Side-chain changes in a nanobody against an Aliagarivorans substrate-binding protein

A tyrosine in a surface loop, with alanine and glycine just before it, marks the site studied here on a transporter substrate-binding domain-containing protein from Aliagarivorans. The binder is a nanobody, numbered sequentially rather than by an antibody scheme. All structures and effects on binding come from computational prediction, not from experiment.

Target sequence: MKHLLTTLVAFALAATMPSDYAAALENDEVIVLEYPPFTTQYRDDYGHAFALLSEYAEQRFKLPPKPEFLSPARAVHELTSGQWCLSFYPAKPLLEDARFLSLADEEVAIGLYRRIDDMTPDSWQDLSELAGYRVAVMRNRQIGPFQKQLIDAQLRLVEVNSVEQGLRMLLRGRVDYAMGDSTSLQTHGLLKRGFSDQQQREIALSQTSLLTAKVGVFYNPKCEKQLFITLPSAAN

Starting nanobody: DVQLQESGGGLVQAGGSLRLSCAASGSTLKYYARGWWRQAPGKEREFVARIFRDGDTFLADSVKGRFTISIDSAENTLALQMNRLKPEDTAVYYCFANGGKSYWGQGTQVTVSS

Folding the sequences together gives this model.
Amino acid sequence: MKHLLTTLVAFALAATMPSDYAAALENDEVIVLEYPPFTTQYRDDYGHAFALLSEYAEQRFKLPPKPEFLSPARAVHELTSGQWCLSFYPAKPLLEDARFLSLADEEVAIGLYRRIDDMTPDSWQDLSELAGYRVAVMRNRQIGPFQKQLIDAQLRLVEVNSVEQGLRMLLRGRVDYAMGDSTSLQTHGLLKRGFSDQQQREIALSQTSLLTAKVGVFYNPKCEKQLFITLPSAAN
Amino acid sequence: DVQLQESGGGLVQAGGSLRLSCAASGSTLKYYARGWWRQAPGKEREFVARIFRDGDTFLADSVKGRFTISIDSAENTLALQMNRLKPEDTAVYYCFANGGKSYWGQGTQVTVSS
């Protein structure tokens, strides 16, 4: 049985100001949740997905985007108020008229990294085939859909503070899998105190994914003229 | 390739015990994560117990404290000792081994009468 969920992936986190302004976010403010490594207030680039937005914006937006990290509840409030322009938090199906702006040509696979020379499965028909294996996962305030899948399949979750920590535990043999995505080694391996070339060759994302999704941001059509130098092409 | 054959199933009254055995041919089980799954009529297959290459074990909450999984390396067999059996333990029990690929046995019926 295959469960291929084609879900738009959007991320955000809260860093709020007291909100007595006329309830409107600025044109360049983006609703964001803390969801590393995609969006996070603890990186200079605010995470992989936000970096893609910034890169897109250099030639297409009137102003550089600024993150507004919000809790999930605050993000929903801002979206339903109608006074928003950009959001990594899912605006569909919540708002019928929200539009999605793809930030990458290729989809991102979210899944389980493994040691290449290990005897752990590289593929499976059902995630429950992995019951009892230890998997490093990011600590979250709420159980997300991926953690729910892993719990339902009876994997043993090992909470970590970052994808990097999870991948290091994987290399050391302290877990059997580490949750990440198809960009995780690029984000953590090459730019800073990341992984050596040798270490990168010792682990790989498993062939079976938990989710494959497009990376992008939602925008409010009411903000098109304030956001874009030139309106996006007529893709839906 | 590894071939797995279960034995030891049967009919037992509630509170009784059974010991399932799984013989492997084609390879040595000690190099595999090995375990037991079960499927009751009309239900999806569910995990029961696993023993890892390093000897660590993991049991489903529903059987913890009643079932024990072990390896007999001299006979290259995987065993499941099932104590204090309940009617809800009634199922076909499947042996499996995992080492890059998943290998499944054909199953053995366990019936627990009330």
């Amino acid at each position: 049985m295959k469960h291929l969920l084609t879900t738009l992936v959007a991320f955000a986190l809260a860093a709020t100001m007291p909100s007595d302004y006329a309830a409107a976010l600025e044109n360049d403010e983006v609703i964001v949740l803390e969801y590393p490594p995609f969006t996070t207030q603890y990186r200079d680039d605010y995470g992989h997905a936000f970096a893609l937005l910034s890169e897109y914006a250099e030639q297409r937006f009137k102003l550089p985007p600024k993150p507004e990290f919000l809790s999930p509840a605050r993000a929903v409030h801002e979206l339903t108020s109608g006074q928003w322009c950009l959001s990594f938090y899912p605006a569909k199906p919540l708002l019928e008229d929200a539009r999605f702006l793809s930030l990458a040509d290729e989809e991102v696979a979210i899944g389980l990294y493994r040691r290449i020379d290990d005897m752990t499965p590289d593929s499976w028909q059902d995630l429950s085939e992995l019951a009892g294996y230890r998997v490093a996962v990011m600590r979250n305030r709420q159980i997300g859909p991926f953690q729910k899948q892993l719990i339902d399949a009876q994997l043993r979750l090992v909470e970590v503070n970052s994808v990097e920590q999870g991948l290091r535990m994987l290399l050391r043999g302290r877990v059997d899998y580490a949750m990440g995505d198809s960009t995780s080694l690029q984000t953590h391996g090459l730019l800073k105190r990341g992984f050596s070339d040798q270490q990168q060759r010792e682990i790989a994302l498993s062939q079976t994914s938990l989710l494959t999704a497009k990376v992008g941001v939602f925008y409010n059509p009411k903000c098109e003229k304030q956001l874009f130098i030139t309106l996006p092409s007529a893709a839906n | 390739d590894v071939q797995l054959q279960e034995s030891g199933g049967g009919l037992v009254q509630a509170g009784g015990s059974l010991r399932l055995s799984c013989a492997a041919s084609g390879s040595t089980l000690k190099y595999y994560a090995r375990g037991w799954w079960r499927q009751a009529p009309g239900k999806e297959r569910e995990f029961v117990a696993r023993i890892f290459r390093d000897g660590d074990t993991f049991l489903a909450d529903s059987v913890k404290g009643r079932f024990t999984i072990s390896i007999d390396s001299a006979e290259n067999t995987l065993a499941l000792q099932m104590n204090r059996l309940k009617p809800e333990d009634t199922a076909v029990y499947y042996c499996f081994a995992n080492g890059g690929k998943s290998y499944w046995g054909q199953g053995t019926q366990v019936t627990v009468s009330s």

Each round alters the best design so far, called the incumbent, and is judged against it. Changes are always in the binder.

Round 1 changes phenylalanine 52 to tyrosine in CDR2 and glycine 99 to proline in CDR3. Phe52 rests on target Gly132 and Tyr133, while Gly99 grazes target Met119. For this variant, the predicted strength of binding shrinks sharply, and the incumbent stays. No reliable complex emerges. The added hydroxyl or a stiffened CDR3 could be responsible, but the two cannot be separated.

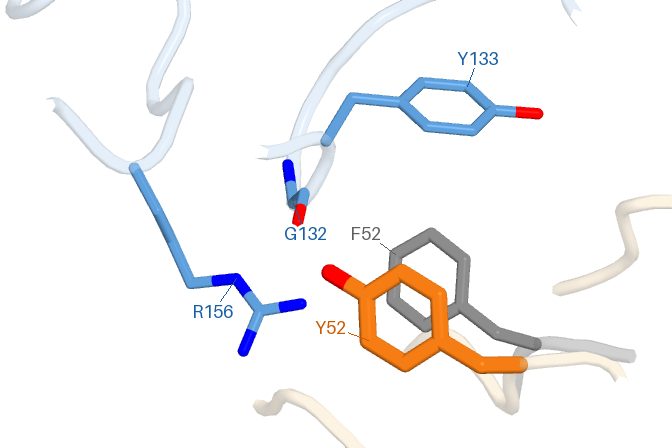
Phenylalanine 52 to tyrosine, laid onto the earlier pose near target Gly132, Tyr133 and Arg156, with the old side chain gray, the new one orange and target residues blue. Here and below, any dashes link polar atoms that lie close in one sampled model; the text goes by what most predictions agree on, which may be fewer bonds.

Round 2 changes threonine 57 to tryptophan, at a CDR2 position that just reaches target Arg156. If this change is made, the binder is expected to bind worse, so it is dropped. The variant cannot be placed with confidence, and the old residue's marginal contact does not explain the loss.

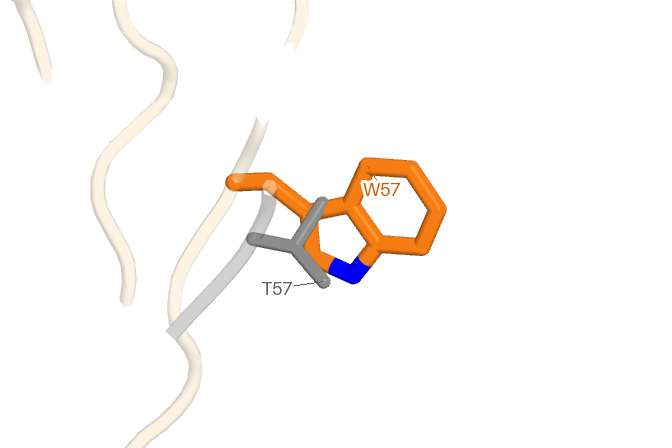
Threonine 57 to tryptophan, with no target residue close enough to be drawn.

Round 3 changes phenylalanine 52 to leucine, replacing the ring that lies on target Gly132 and Tyr133. According to the prediction, the variant binds worse than the incumbent, which is retained. Its pose is uncertain. Leucine is still hydrophobic, but probably covers the exposed backbone at the glycine less well than a flat ring.

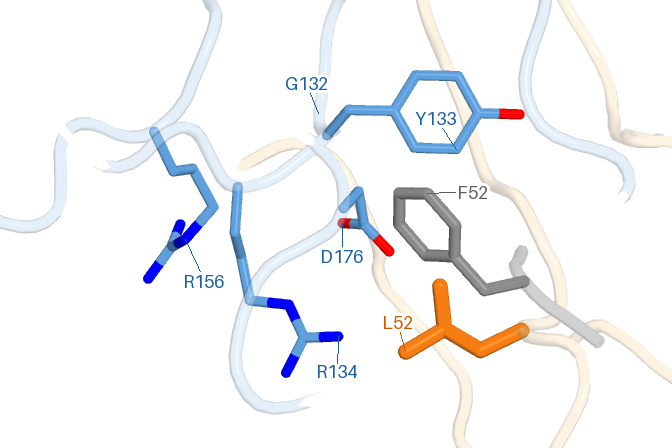
Phenylalanine 52 to leucine, near target Gly132, Tyr133 and Arg134.

Round 4 changes alanine 33 to leucine in CDR1, where the alanine methyl sits against target Tyr133. Should this be adopted, the target is predicted to be held more weakly, and alanine stays. No dependable pose results, perhaps because there is too little room beside the tyrosine.

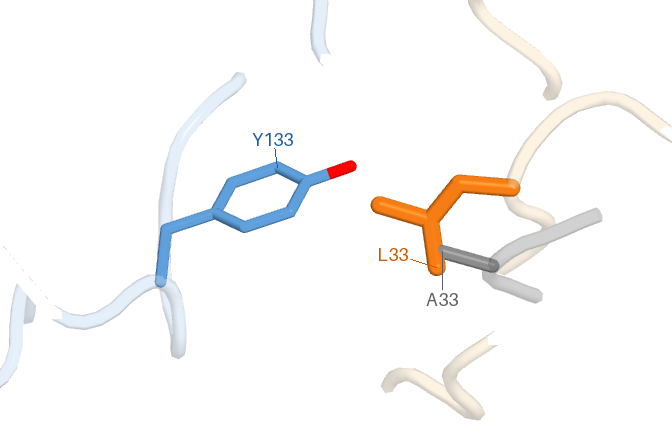
Alanine 33 to leucine, beside target Tyr133.

Round 5 changes glycine 100 to lysine in CDR3, where the glycine brushes target Met119 and Thr120. After this change, the binder shows a predicted gain in affinity and becomes the incumbent. Lys100 hydrogen-bonds to the backbone of target Ile116, and its main chain bonds with that of Met119. These links plausibly anchor CDR3 to a stretch it previously only skimmed.

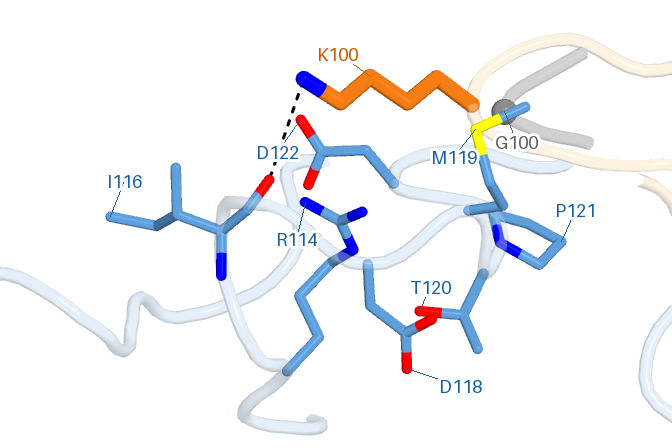
Glycine 100 to lysine, among target Arg114, Ile116, Asp118, Met119 and Thr120.

Round 6 changes phenylalanine 52 to arginine, at the contact with target Gly132 and Tyr133. For this change, computed binding is much lower, and it is discarded. The model finds no convincing arrangement. A flexible, charged side chain is probably a poor substitute for the ring, especially near target Arg134 and Arg156.

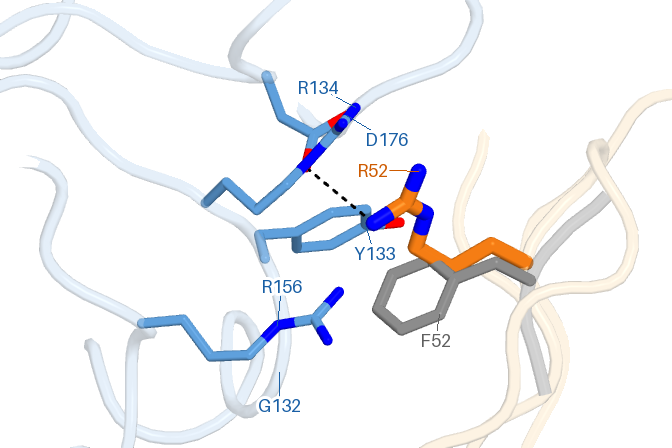
Phenylalanine 52 to arginine, near target Gly132, Tyr133, Arg134 and Arg156.

Round 7 changes phenylalanine 52 to serine, removing the ring from the same target pair. For the serine variant, the modelled strength of binding shrinks greatly, so phenylalanine remains. The pose is again unresolved. Together with leucine and arginine, this suggests that the patch needs a broad, flat, nonpolar cover.

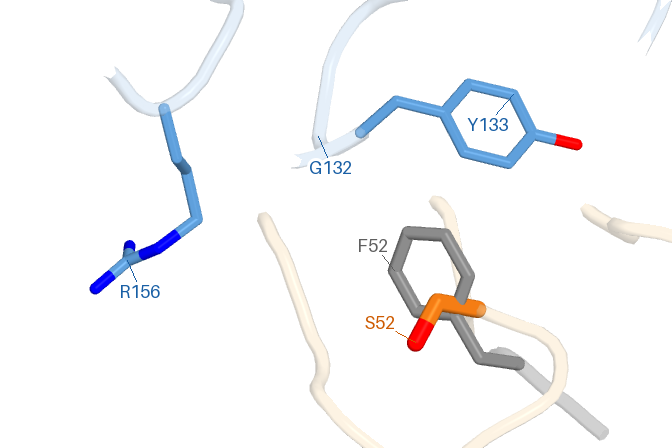
Phenylalanine 52 to serine, near target Gly132, Tyr133 and Arg156.

Round 8 changes tyrosine 31 to serine and alanine 33 to serine, both in CDR1. In the incumbent, these positions lightly touch target Met119 and Tyr133, respectively. If both changes are made, the binder is predicted to bind better, and both are carried forward. The serines keep the same faint contacts, while Lys100 loses its main-chain bond to target Met119. These contacts do not explain the gain, and this round alone cannot credit either change.

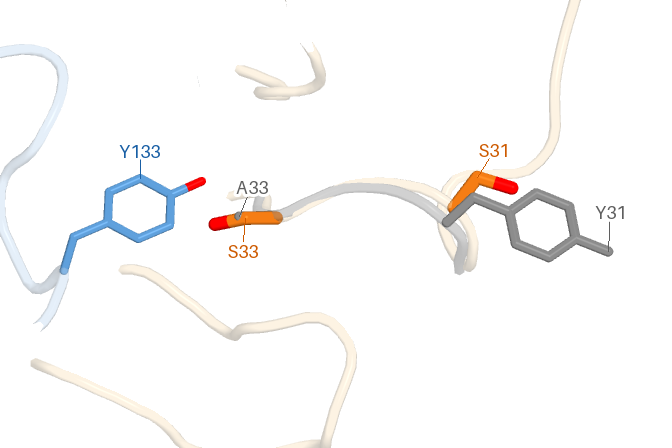
Alanine 33 to serine and tyrosine 31 to serine, shown with target Tyr133.

Round 9 changes arginine 50 to tyrosine and aspartate 56 to tryptophan, both in CDR2. Arg50 hydrogen-bonds to the backbone of target Glu129 and Ala131 and leans on Tyr133, while Asp56 forms a salt bridge with target Arg156. According to the prediction, this variant binds far worse than the incumbent, which stands. No credible complex forms. Aromatic rings are unlikely to reproduce either polar attachment, though the share of each is unknown.

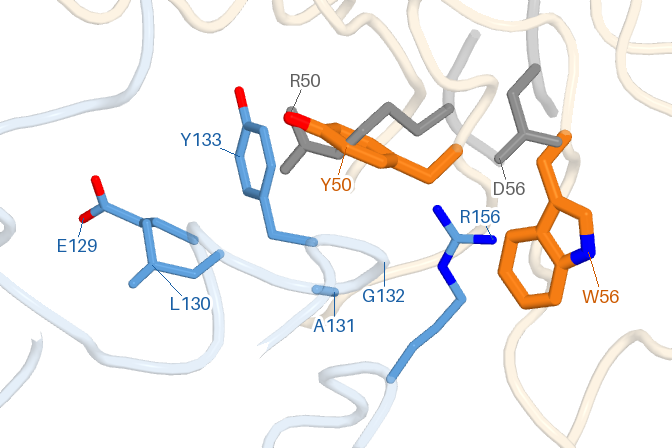
Arginine 50 to tyrosine and aspartate 56 to tryptophan, near target Glu129, Ala131, Tyr133 and Arg156.

Round 10 changes serine 33 to arginine, where the serine just meets target Tyr133. Should this be adopted, the target is expected to be held much more weakly, so serine is kept. The variant has no trustworthy pose. As with leucine, crowding is the likely cause.

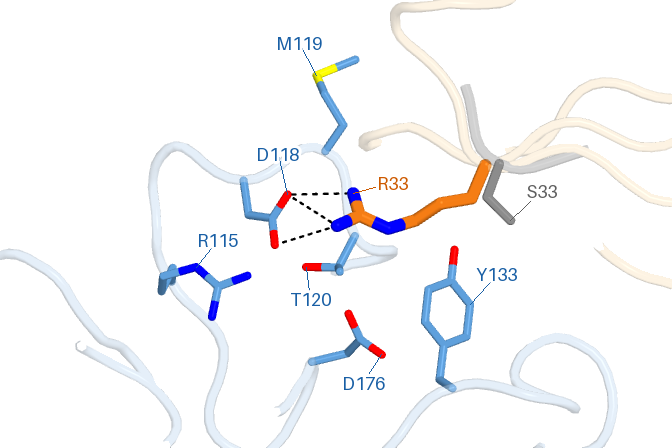
Serine 33 to arginine, near target Asp118, Met119, Tyr133 and Asp176.

Round 11 changes serine 31 to tyrosine, restoring the original residue at a glancing contact with target Met119. After this change, the binder shows approximate parity in predicted affinity, and the incumbent stays. Tyr31 touches the methionine just as lightly. Since this variant retains Ser33, the gain in round 8 appears to come from that position.

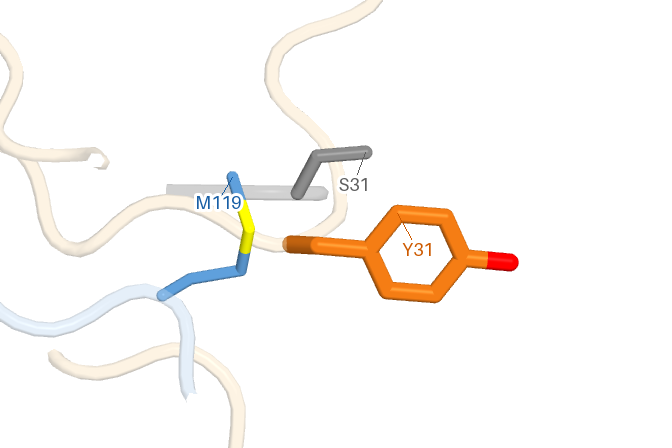
Serine 31 to tyrosine, beside target Met119.

Round 12 changes asparagine 98 to tyrosine, at a CDR3 position resting on target Pro121. For this change, predicted binding is far lower, and asparagine stays. Tyr98 keeps the proline contact, and also presses against and hydrogen-bonds to target Glu129, while binder Phe58 reaches target Gln154. The added contacts do not account for the loss, although the larger ring might strain the surrounding fit.

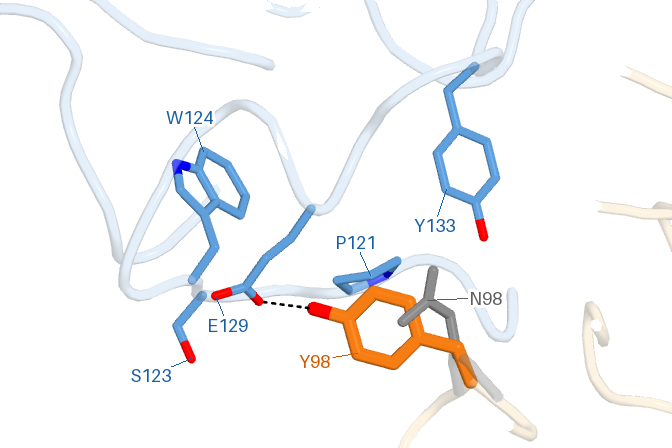
Asparagine 98 to tyrosine, near target Pro121, Trp124, Glu129 and Tyr133.

Round 13 changes arginine 50 to glutamate and asparagine 98 to glutamine. The arginine engages target Tyr133 and the backbone of Glu129 and Ala131, and the asparagine meets target Pro121. For this variant, the computed strength of binding shrinks steeply, and neither change is kept. Its placement is unreliable. Glutamate cannot donate hydrogen bonds to backbone carbonyls and may repel Glu129, but the longer residue at 98 could also contribute.

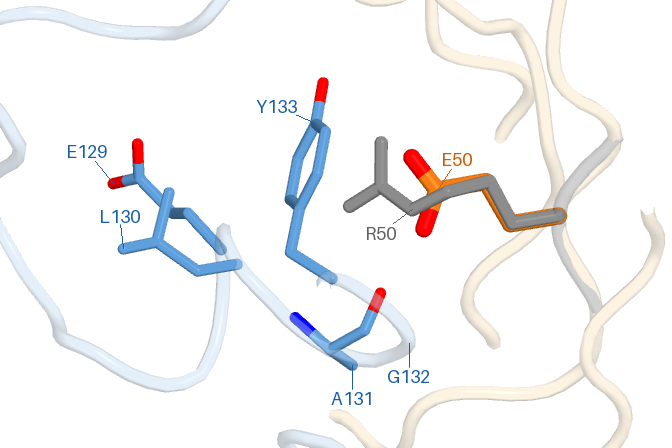
Arginine 50 to glutamate, laid onto the earlier pose near target Glu129, Ala131 and Tyr133.

Round 14 changes arginine 53 to proline in CDR2. In the incumbent, Arg53 forms a salt bridge with target Asp118 and lies against Met119. If this change is made, the binder is predicted to bind better, and the variant becomes the incumbent. Pro53 only grazes the methionine. Binder Lys100 gains a main-chain bond to target Asp118, gives up its bond to Ile116, and no longer sits near the like charge of target Arg114. This rearrangement, or a firmer CDR2 turn, may outweigh the lost salt bridge.

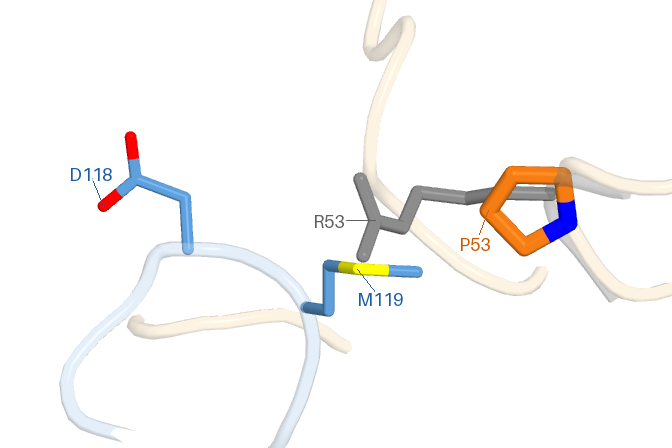
Arginine 53 to proline, near target Asp118 and Met119.

Round 15 changes arginine 50 to lysine and asparagine 98 to tyrosine, at the contacts with the target's Glu129 to Tyr133 segment and with Pro121. According to the prediction, the variant binds far worse than the incumbent and is set aside. No secure pose is found. Lysine keeps the charge but lacks arginine's forked hydrogen-bonding head. However, Tyr98 alone fared badly in round 12, so the lysine's effect remains unknown.

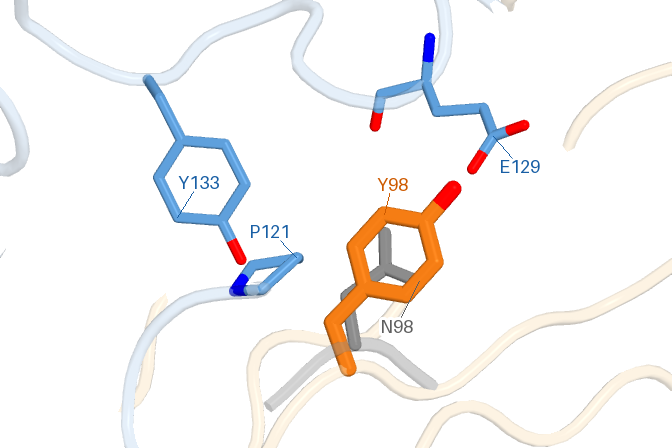
Asparagine 98 to tyrosine, laid onto the earlier pose near target Pro121, Glu129 and Tyr133.

Round 16 changes tyrosine 32 to histidine, at a CDR1 position skimming target Asp118. Should this be adopted, the target is predicted to be held about equally tightly, so the incumbent continues. His32 makes the same slight contact, suggesting that either ring is peripheral.

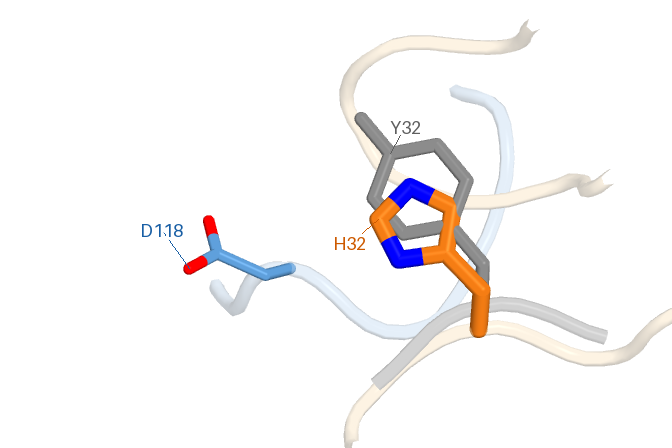
Tyrosine 32 to histidine, beside target Asp118.

Round 17 changes serine 33 to threonine, where the serine now hydrogen-bonds to target Tyr133. After this change, the binder shows a predicted loss in affinity, and serine is retained. Thr33 keeps the bond and adds packing on the tyrosine. Binder Tyr32 settles onto target Met119, but Lys100 loses its main-chain bond to Asp118. Even an extra methyl seems enough to shift the neighbouring loops.

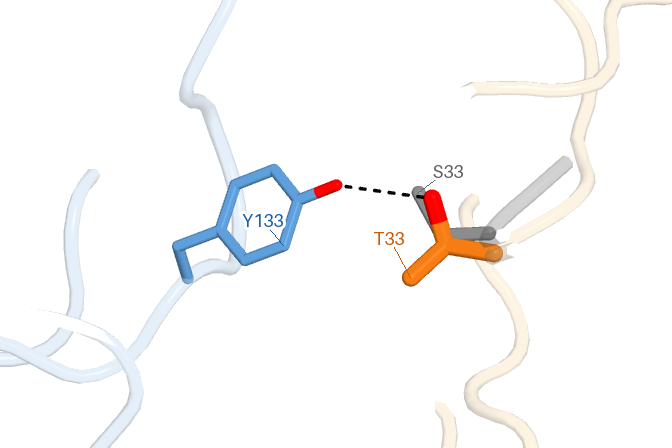
Serine 33 to threonine, beside target Tyr133.

The best design is that of round 14, carrying Ser31, Ser33, Pro53 and Lys100. It is predicted to bind far better than the start, with moderate confidence in the interface.

Final nanobody: DVQLQESGGGLVQAGGSLRLSCAASGSTLKSYSRGWWRQAPGKEREFVARIFPDGDTFLADSVKGRFTISIDSAENTLALQMNRLKPEDTAVYYCFANGKKSYWGQGTQVTVSS

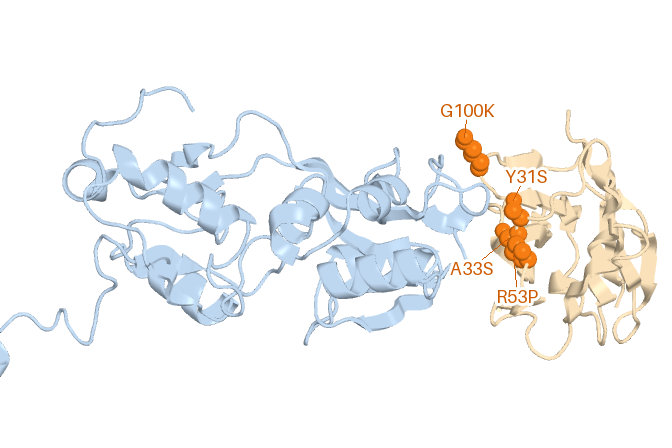
The whole final complex, with the target pale blue, the binder pale orange and side chains that differ from the start as orange spheres.

The predictions favor a binder fitted closely around target Tyr133, with phenylalanine at 52 covering it and Gly132, and a small serine at 33 hydrogen-bonding to it. Binder Arg50 grips the backbone of target Glu129 and Ala131, and binder Asp56 pairs with target Arg156. Both seem worth keeping, although neither was changed alone. Binder Trp37, Phe47 and Phe58, never varied, supply aromatic packing on target Ser128 and Glu129, on Ala131, and around Arg156, respectively.

Along the target's Asp118 to Pro121 loop, the predictions favor lysine at 100, proline at 53 and a compact asparagine at 98. Positions 31 and 32 tolerate the alternatives tried, although Ser31 hydrogen-bonds to the backbone of target Asp118 in the final model. The predictions disfavor anything larger than serine at 33, non-aromatic residues at 52, tryptophan at 57 and tyrosine at 98, even where extra bulk adds contacts.